# Sequence changes in an antibody Fv designed against CutA

The target was the bacterial divalent-cation tolerance protein CutA.

Target sequence: MRFVVFITVPDEETGVKIARWLVEKKLAACINIIPISKSVYIWKGKVEEHPEFLLVVKTKEKVFDMLKEEVEKIHPYTVPEIIGFEIKKSAEKYANWWDEIIPD

Starting Fv, with VH and VL each numbered sequentially: VH: EVQLVESGGGLVQPGGSLRLSCAASGFTIGDDYMHWVRQAPGKGLEWVARIDPEEGTTRYADSVKGRFTISADTSKNTAYLQMNSLRAEDTAVYYCARVDTSPPGSPHTFDYWGQGTLVTVSS VL: DIQMTQSPSSLSASVGDRVTITCRASQDDPAPDELQLAWYQQKPGKAPKLLIYWKNRLQSGVPSRFSGSGSGTDFTLTISSLQPEDFATYYCQQRWGDSWTFGQGTKVEIK

Computed backbone of the complex, before any changes:
């Protein structure tokens, strides 16, 4: 099952380091790093807003638990956002490449 | 106001047992991670154990695995360290400490510490 | 396991001096570690106090004369103008997975 996983990180440098870590371990086929202009949340009783970065991780459901464990090992947040989405459709050549990097 | 108060320290013979308590106020321990960190007399800080009180998962330093057990009672807002088979090298001031887990973006740091409780392991 | 080595083990300084303490991480894996570094201050008979998290972010209530820097495996705590209340022992700390490791400490004494 092909999965897209969203991971948020505090800055681009952290995003690049995590992305390289996951790709080198073959836990992801490709990762996009996207700036988030503002994340809005409540922390210590106050509404906070800060820029962040989003990792869009192309991977497989069968490796999700290992991917989560590796990210939690190195992620600067104590409770990082790591959420997965199932891919319903993909262009065939792209899907074939994805399967070569992360076999079923 | 966040406060952590350790108790249960004292003098114990080698091979003995002791149970430390860490009473928390000003926050709910089920929301955070609770740790024990110790400091031998005249020495530096050494991490001992961690618990997630909500999920019950635990982690230990190699020096204490199999001898110490960290636990928590969320209904009493209290963490514990059961220390068995105590050795002279376990002599230290034992601190409990908190790691805030409030999403998003809390760091892996000990933002609040108790005052410490002294454990002396001596014949 | 990550080991943290602080330098120097102790130093003597006068009020108003600029003080620099270094911390080196022994890592076998070059994974991201810069946002896992913290600095703590400990006065005699007291619990440690968090000064800096994520390498260079000041904890709330910490004076701006404290700063952190570094990259890779080498990190620095700087006190720009030492004050009487700054005579203490300082610890760096890093986390990797389930491993929380402190440096051996640097004692800052009055000259």
């Amino acid at each position: 099952m092909r999965f897209v996983v969203f991971i948020t990180v505090p800055d681009e440098e952290t995003g690049v380091k995590i992305a390289r870590w996951l790709v080198e371990k073959k836990l992801a086929a490709c990762i996009n790093i996207i700036p988030i202009s503002k994340s809005v949340y409540i922390w210590k009783g106050k509404v906070e807003e800060h820029p962040e970065f989003l990792l869009v991780v192309k991977t497989k459901e069968k490796v999700f638990d290992m991917l989560k464990e590796e990210v939690e090992k190195i992620h600067p947040y104590t409770v990082p956002e790591i959420i997965g989405f199932e891919i319903k459709k993909s262009a065939e050549k792209y899907a074939n490449w994805w399967d070569e990097i992360i076999p079923d | 106001e966040v406060q952590l108060v350790e108790s249960g320290g004292g003098l114990v013979q080698p091979g003995g047992s002791l149970r430390l308590s860490c009473a928390a106020s000003g926050f709910t321990i089920g929301d955070d991670y609770m740790h024990w960190v110790r400091q031998a007399p005249g020495k530096g800080l050494e991490w001992v154990a961690r618990i997630d009180p909500e999920e019950g998962t635990t982690r230990y330093a190699d020096s204490v695995k199999g001898r110490f057990t960290i636990s928590a009672d969320t209904s009493k807002n209290t963490a514990y360290l059961q220390m068995n088979s105590l050795r002279a090298e376990d002599t230290a001031v034992y601190y409990c400490a908190r790691v805030d887990t409030s999403p998003p973006g809390s760091p892996h740091t000990f933002d609040y510490w108790g005052q410490g409780t002294l454990v002396t392991v001596s014949s | 396991d990550i080991q943290m080595t602080q330098s120097p083990s102790s130093l003597s300084a006068s009020v108003g001096d600029r003080v620099t303490i270094t911390c080196r991480a022994s890592q076998d894996d070059p994974a991201p570690d810069e946002l896992q570094l913290a600095w703590y201050q400990q006065k005699p008979g007291k619990a440690p106090k968090l000064l800096i998290y994520w390498k260079n972010r000041l904890q709330s209530g910490v004076p701006s004369r404290f700063s952190g820097s570094g990259s890779g495996t080498d990190f620095t705590l700087t006190i720009s103008s030492l004050q009487p209340e700054d005579f203490a022992t300082y610890y760096c700390q890093q986390r990797w997975g389930d491993s929380w490791t402190f440096g051996q400490g640097t004692k800052v004494e009055i000259k």

Nothing was measured at the bench: all structures and effects on binding are computational predictions.

1. VH G105R and P107S, both in CDR-H3, were predicted to stabilize the complex, and this variant became the parent sequence. The starting design could not be placed reliably on CutA. Now VH Arg105 lay against target Tyr41, His50 and Tyr77, with a hydrogen bond to Tyr77 and a salt bridge to Glu52, while VH Ser107 only grazed target Pro76 and Thr78. A long, positive side chain suits an aromatic patch with an acid beside it, although neither mutation was tested alone.

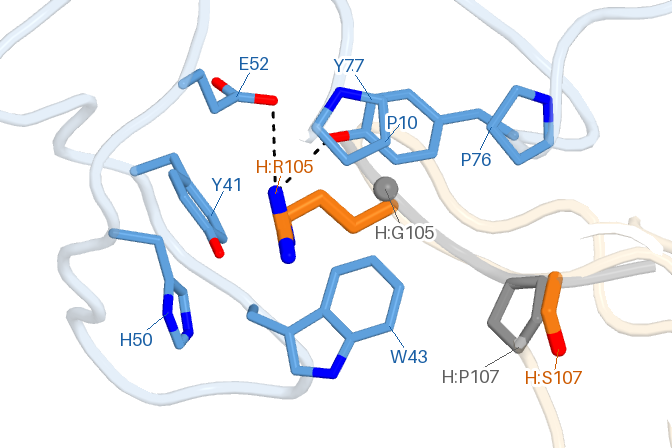
VH G105R and P107S near target Tyr41, His50, Glu52 and Tyr77, with old side chains gray, new ones orange and target residues blue. Here and below, any dashes link polar atoms that lie close in one sampled model; the description keeps to bonds found in a majority of the models.

2. VL D33T and Q36L, in CDR-L1, were expected to make little difference and were not kept. VL Leu36 rested on target Ile74 but lacked the glutamine's hydrogen bonds to the backbone of Ile74 and His75. VL Thr33 both packed against and hydrogen-bonded to target Ile74, which the aspartate had merely brushed. These gains, with others at target Trp21 and Thr78, may have balanced the loss.

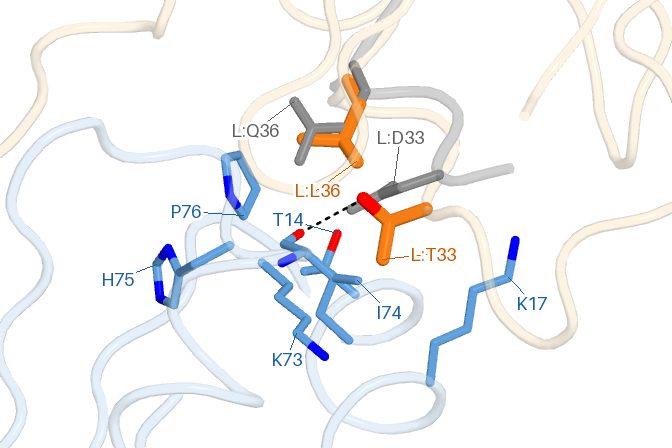
VL D33T and Q36L beside target Ile74, His75 and Pro76.

3. VH S102R and S106Y were predicted to destabilize the complex severely and were discarded. Both serines had sat against target Trp43, and VH Ser106 had shared a backbone hydrogen bond with target Thr78. The variant had no dependable binding geometry, so crowding by one or both larger side chains was only a possible explanation.

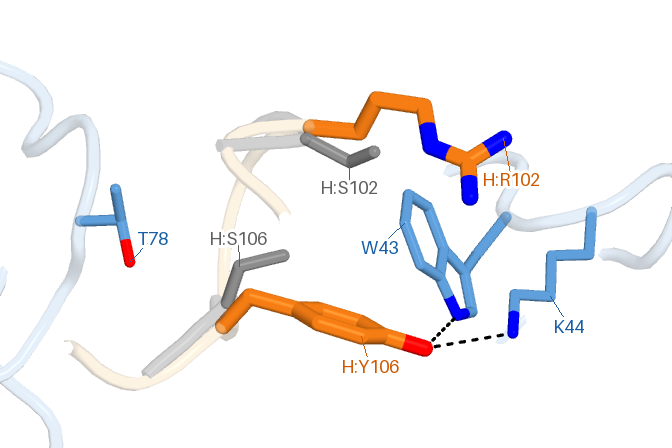
VH S102R and S106Y with target Trp43, Lys44 and Thr78.

4. VH D32Y and S106A were expected to help and were carried forward. In CDR-H1, VH Tyr32 just reached target Lys44, whereas the aspartate had made no lasting contact. VH Ala106 kept the backbone hydrogen bond to target Thr78, suggesting that the serine hydroxyl was dispensable. Elsewhere, VL Asp33 gained a salt bridge to target Lys17 and VL Trp54 met target Pro10, so the benefit may have been partly indirect.

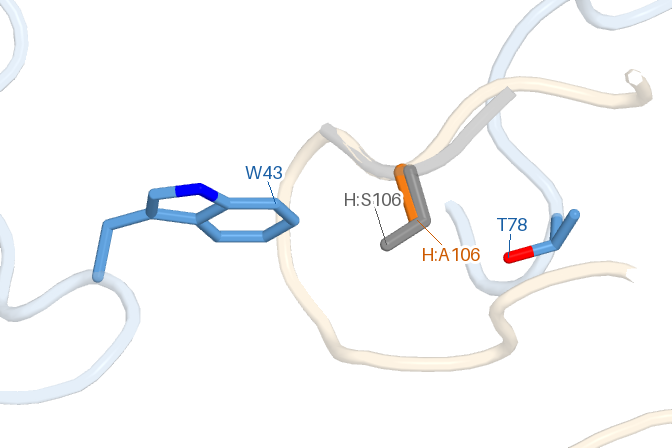
VH S106A beside target Trp43 and Thr78.

5. VL Q36N and W96Y were predicted to stabilize the complex and entered the parent sequence. The shorter amide of VL Asn36 preserved the hydrogen bond to the backbone of target Ile74. In CDR-L3, VL Tyr96 lay against target Trp21, Lys73 and Ile74, where tryptophan had engaged only Ile74. VL Arg57 gained a salt bridge to target Asp11, and new hydrogen bonds joined VH Tyr32 to target Lys44 and VL Trp54 to the backbone of target Pro76. The smaller residues may have let the Fv settle differently, though VL Asp33 lost its salt bridge and VL Leu35 its packing against target Pro76.

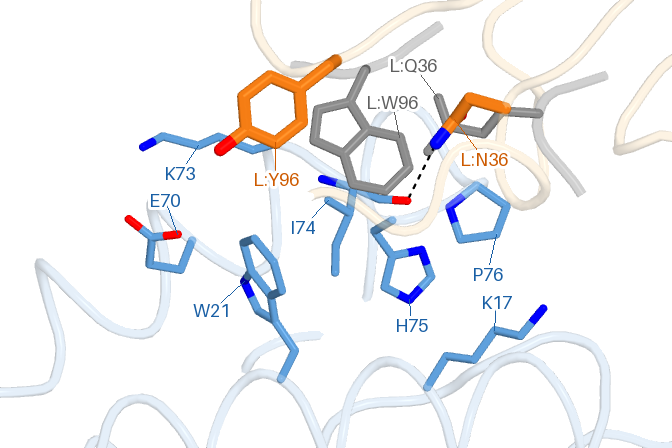
VL Q36N and W96Y near target Trp21, Lys73 and Ile74.

6. VL R95P and Y96F were expected to hurt greatly, and the parent sequence was retained. VL Arg95 had hydrogen-bonded to the backbone of target Glu72 and His75, at the end of a helix, next to the surface covered by VL Tyr96. The variant could not be positioned with confidence. Proline cannot donate such bonds and restricts the loop, making it a likelier cause than the missing tyrosine hydroxyl.

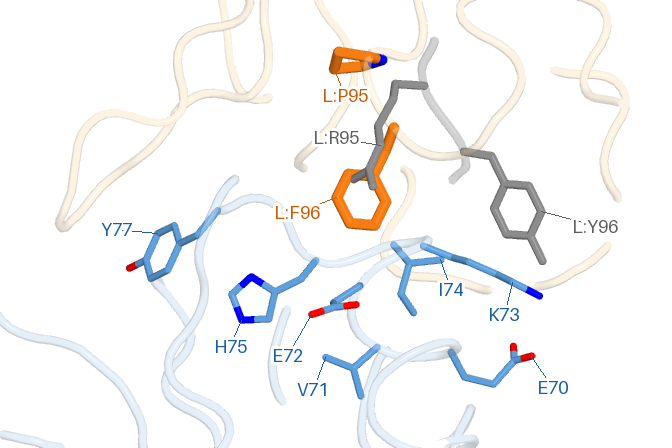
VL R95P and Y96F overlaid on the earlier design's pose, near target Glu72, Lys73, Ile74 and His75.

7. VH T101N and VL P32A left predicted stability about the same and were not adopted. VH Asn101, like the threonine, only skimmed target Thr78 and Val79. VL Ala32 gave up most of the proline's packing against target Trp21 and Ile74, but VL Asp29 came to rest on that tryptophan, perhaps compensating.

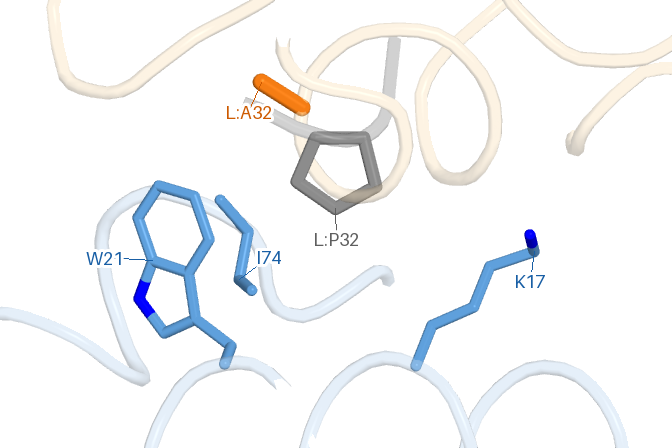
VL P32A with target Lys17, Trp21 and Ile74.

8. VH S102M and A106F were predicted to be strongly destabilizing and were dropped. Both positions still contacted target Trp43, and the backbone bond to target Thr78 survived. Target Lys44, however, lost its hydrogen bond with VH Ser102 and its salt bridge with VH Asp100, and lay near the like-charged VH Arg98. VH Pro104 also left target Trp43. The added bulk may have shifted CDR-H3 away from these partners.

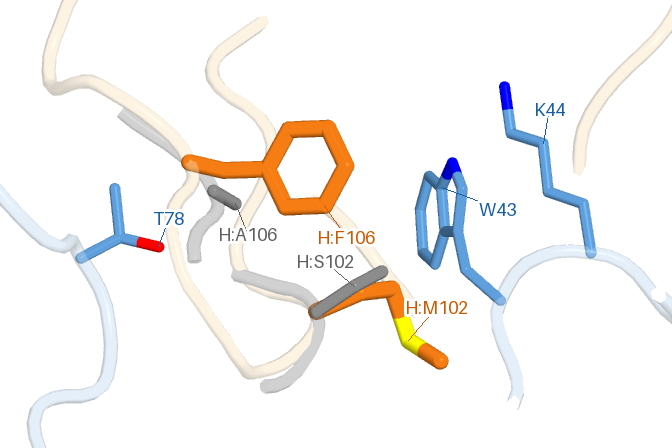
VH S102M and A106F beside target Trp43, Lys44 and Thr78.

9. VH R105P and H108Y were expected to hurt substantially and were not retained. VH Pro105 touched target Tyr41 and Trp43 but could not replace the arginine's bonds to Glu52 and Tyr77. VH His108 had hydrogen-bonded to the backbone of target His75 and Tyr77 and lain along Pro76 to Thr78, whereas tyrosine kept only the Thr78 packing. Both positions thus lost polar interactions, which new contacts from neighbouring loop residues apparently could not offset.

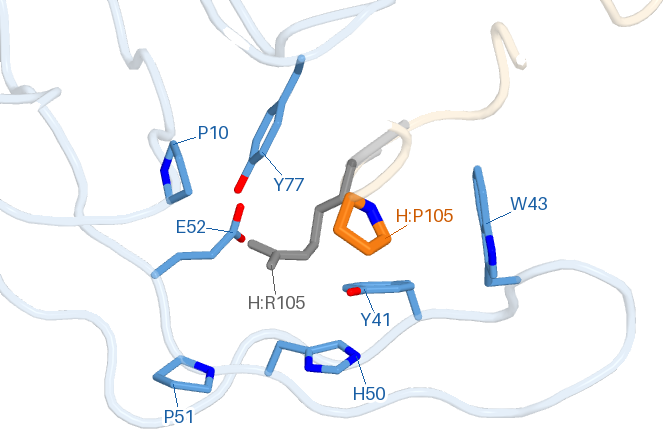
VH R105P among target Tyr41, Trp43, His50, Glu52 and Tyr77.

10. For VH V99F and D100N, a large destabilization was predicted, and the parent sequence stood. VH residue 99 remained marginal to target Thr78. VH Asn100 kept a backbone hydrogen bond to that threonine but, being neutral, lost the salt bridge to target Lys44. Hydrogen bonds from VH Tyr32 to target Lys44 and from VH Arg105 to target Tyr77 also disappeared. The lost charge was a plausible cause, although phenylalanine may also have distorted the loop base.

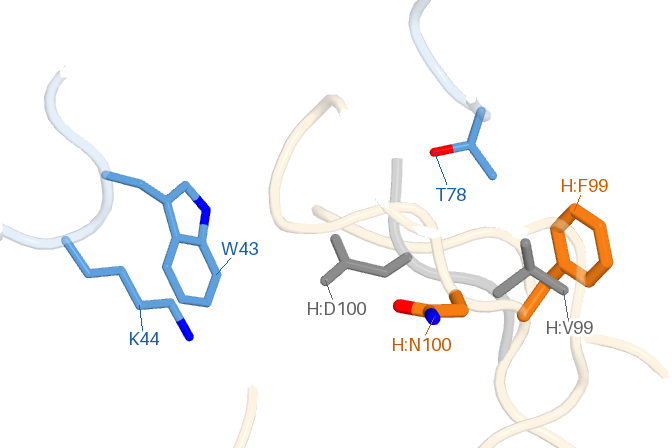
VH V99F and D100N near target Trp43, Lys44 and Thr78.

11. VH S102W and P104T were expected neither to help nor to hurt appreciably, and were set aside. VH Trp102 packed against target Trp43 and Lys44, exchanging the serine's hydrogen bond to Lys44 for one to the backbone of target Ile42. VH Thr104 kept the proline's contact with target Tyr41, lost Trp43 and gained a backbone bond to Val79. Since VH position 102 could accept bulk here, the large residues at VH position 106 became the likelier problem in variants 3 and 8.

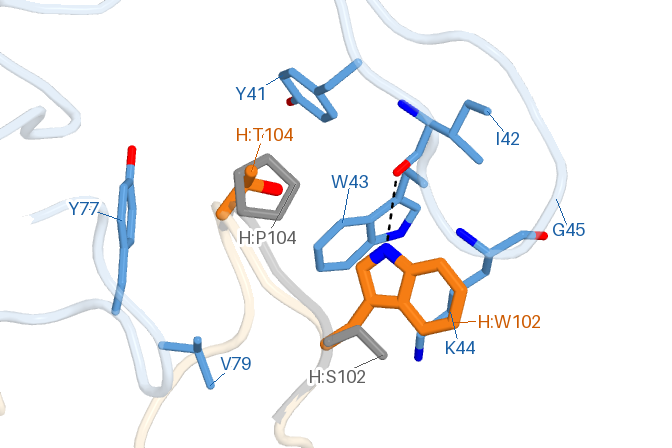
VH S102W and P104T with target Tyr41, Ile42, Trp43, Lys44 and Val79.

12. VH D100N, paired with VL R95G, was predicted to destabilize the complex greatly, and neither was kept. No reliable arrangement of the complex emerged. The pair removed both the charge facing target Lys44 and the arginine that had bonded to the backbone of target Glu72 and His75. This agreed with variants 6 and 10 without separating the two contributions.

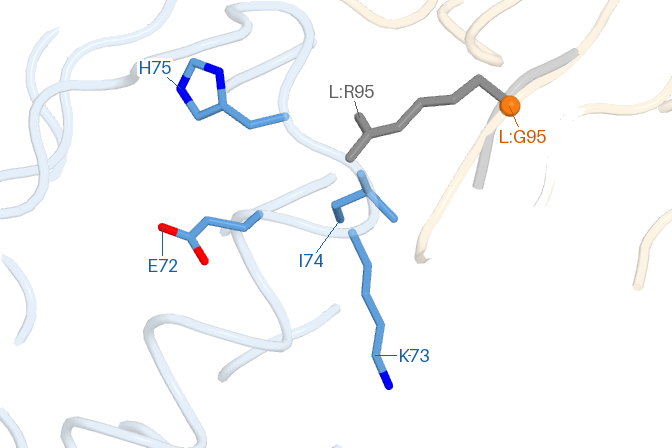
VL R95G overlaid on the earlier design's pose, beside target Glu72 to His75.

13. VL R57I and Y96G were expected to hurt severely and were rejected. The variant's placement on CutA was uncertain. Isoleucine could not reproduce the salt bridge from VL Arg57, in CDR-L2, to target Asp11, and glycine offered no ring to cover target Trp21, Lys73 and Ile74. Either loss could have contributed.

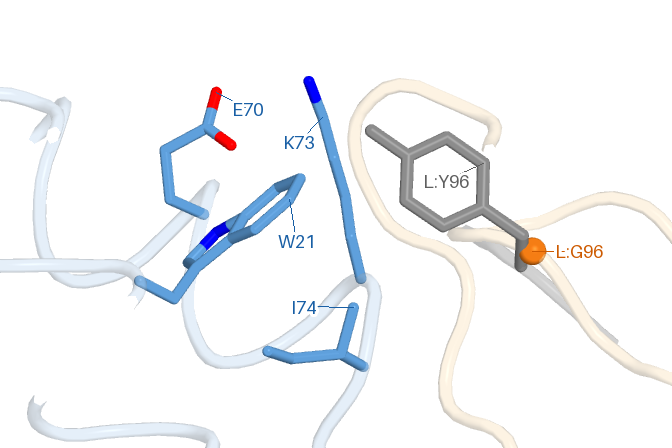
VL Y96G overlaid on the earlier design's pose, near target Trp21, Lys73 and Ile74.

14. VH R105A and VL Y96Q brought a steep fall in predicted stability and were not carried forward. VH Ala105 retained only packing against target Tyr77, being apparently too short to reach Tyr41, His50 or Glu52. VL Gln96 scarcely met target Lys73 and left Trp21 and Ile74. The links from VH Tyr32 to target Lys44 and from VL Arg57 to target Asp11 were also lost, suggesting a disturbance beyond the mutated sites.

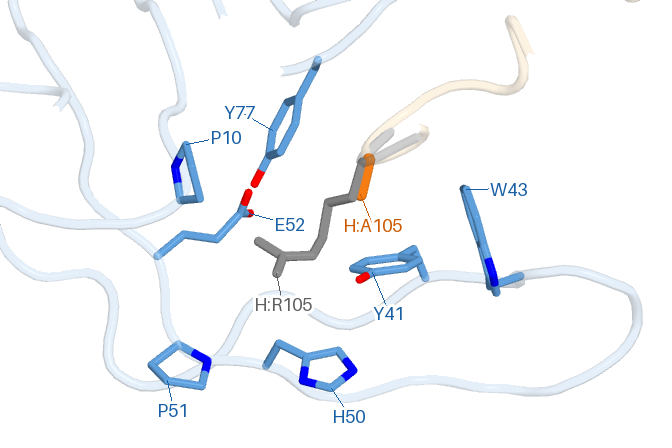
VH R105A with target Tyr41, His50, Glu52 and Tyr77.

15. VL E34D and L35I were expected to help, and this variant replaced the parent sequence. VL Asp34 kept the salt bridge to target Lys17 without the glutamate's close approach to target Glu13, probably easing repulsion. VL Ile35 added target Pro76 to the leucine's contacts with Thr14, Lys17 and Ile74. VL Asn36 gained a hydrogen bond to the backbone of target His75, while VH Arg105 lost its packing against target Glu52 but kept the salt bridge.

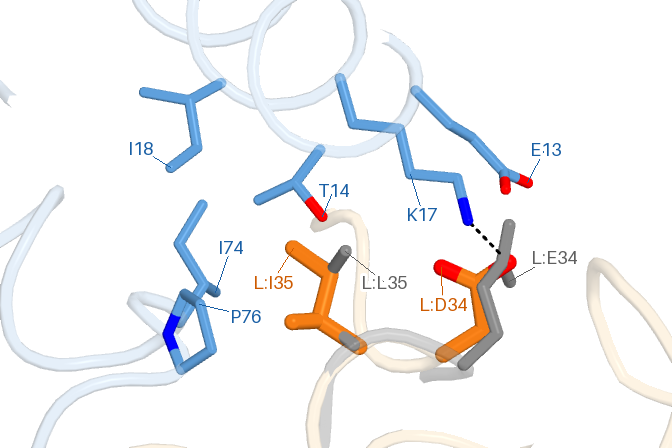
VL E34D and L35I near target Glu13, Thr14, Lys17, Ile74 and Pro76.

16. VH Y32D and VL P32N were predicted to destabilize the complex and were not adopted. VH Asp32 lost the tyrosine's hydrogen bond to target Lys44, presumably falling short despite its complementary charge. VL Asn32 only grazed target Lys17, where proline had packed against Lys17, Trp21 and Ile74, and neighbouring CDR-L1 contacts also fell away. Because variant 7 had tolerated alanine there, losing the proline was not clearly the cause.

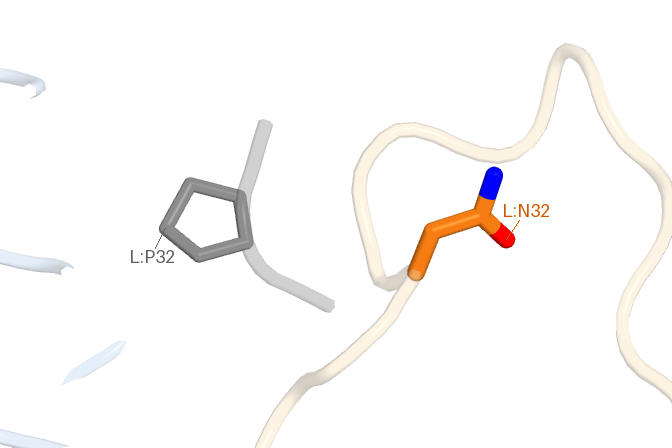
VL P32N, with the earlier binder overlaid on the new pose.

The best design was variant 15, carrying VH D32Y, G105R, S106A and P107S with VL E34D, L35I, Q36N and W96Y. Its complex was predicted to be far more stable than that of the starting design, although confidence in the modelled interface was moderate.

Final sequence: VH: EVQLVESGGGLVQPGGSLRLSCAASGFTIGDYYMHWVRQAPGKGLEWVARIDPEEGTTRYADSVKGRFTISADTSKNTAYLQMNSLRAEDTAVYYCARVDTSPPRASHTFDYWGQGTLVTVSS VL: DIQMTQSPSSLSASVGDRVTITCRASQDDPAPDDINLAWYQQKPGKAPKLLIYWKNRLQSGVPSRFSGSGSGTDFTLTISSLQPEDFATYYCQQRYGDSWTFGQGTKVEIK

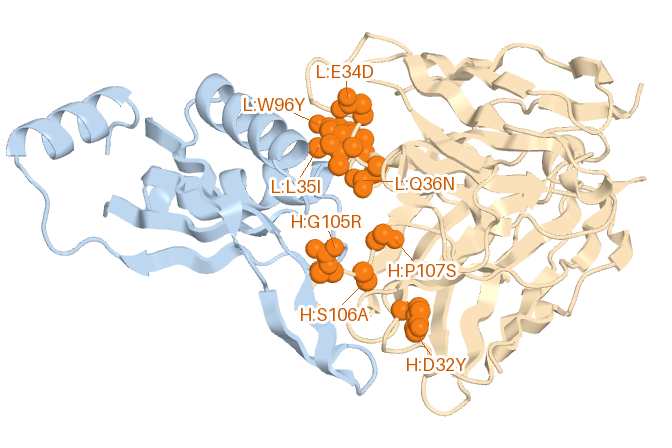
The whole final complex, with the target pale blue, the binder pale orange and side chains that differ from the start as orange spheres.

In VH, the predictions favored a CDR-H3 combining charge pairing with backbone hydrogen bonds. This meant the long, positive VH Arg105 among target Tyr41, His50, Tyr77 and Glu52, the acidic VH Asp100 opposite target Lys44, and VH His108 bonded to the backbone of target His75 and Tyr77. A small residue suited VH position 106, beside target Trp43 and Thr78, while VH Tyr32 had the reach to engage target Lys44 from CDR-H1.

In VL, they favored the short acid Asp34 at target Lys17, the branched Ile35 and aromatic Tyr96 around target Ile74, and the hydrogen-bonding Asn36 and Arg95 along the nearby target backbone. VL Trp54 covered target Pro10, Pro76 and Tyr77, and VL Arg57 paired with target Asp11.

The predictions argued against bulk at VH 106, neutralizing VH Asp100, and replacing VH Arg105, VL Arg95 or VL Tyr96 with residues lacking their reach or chemistry. Because every variant changed two residues, each of these preferences remains an inference.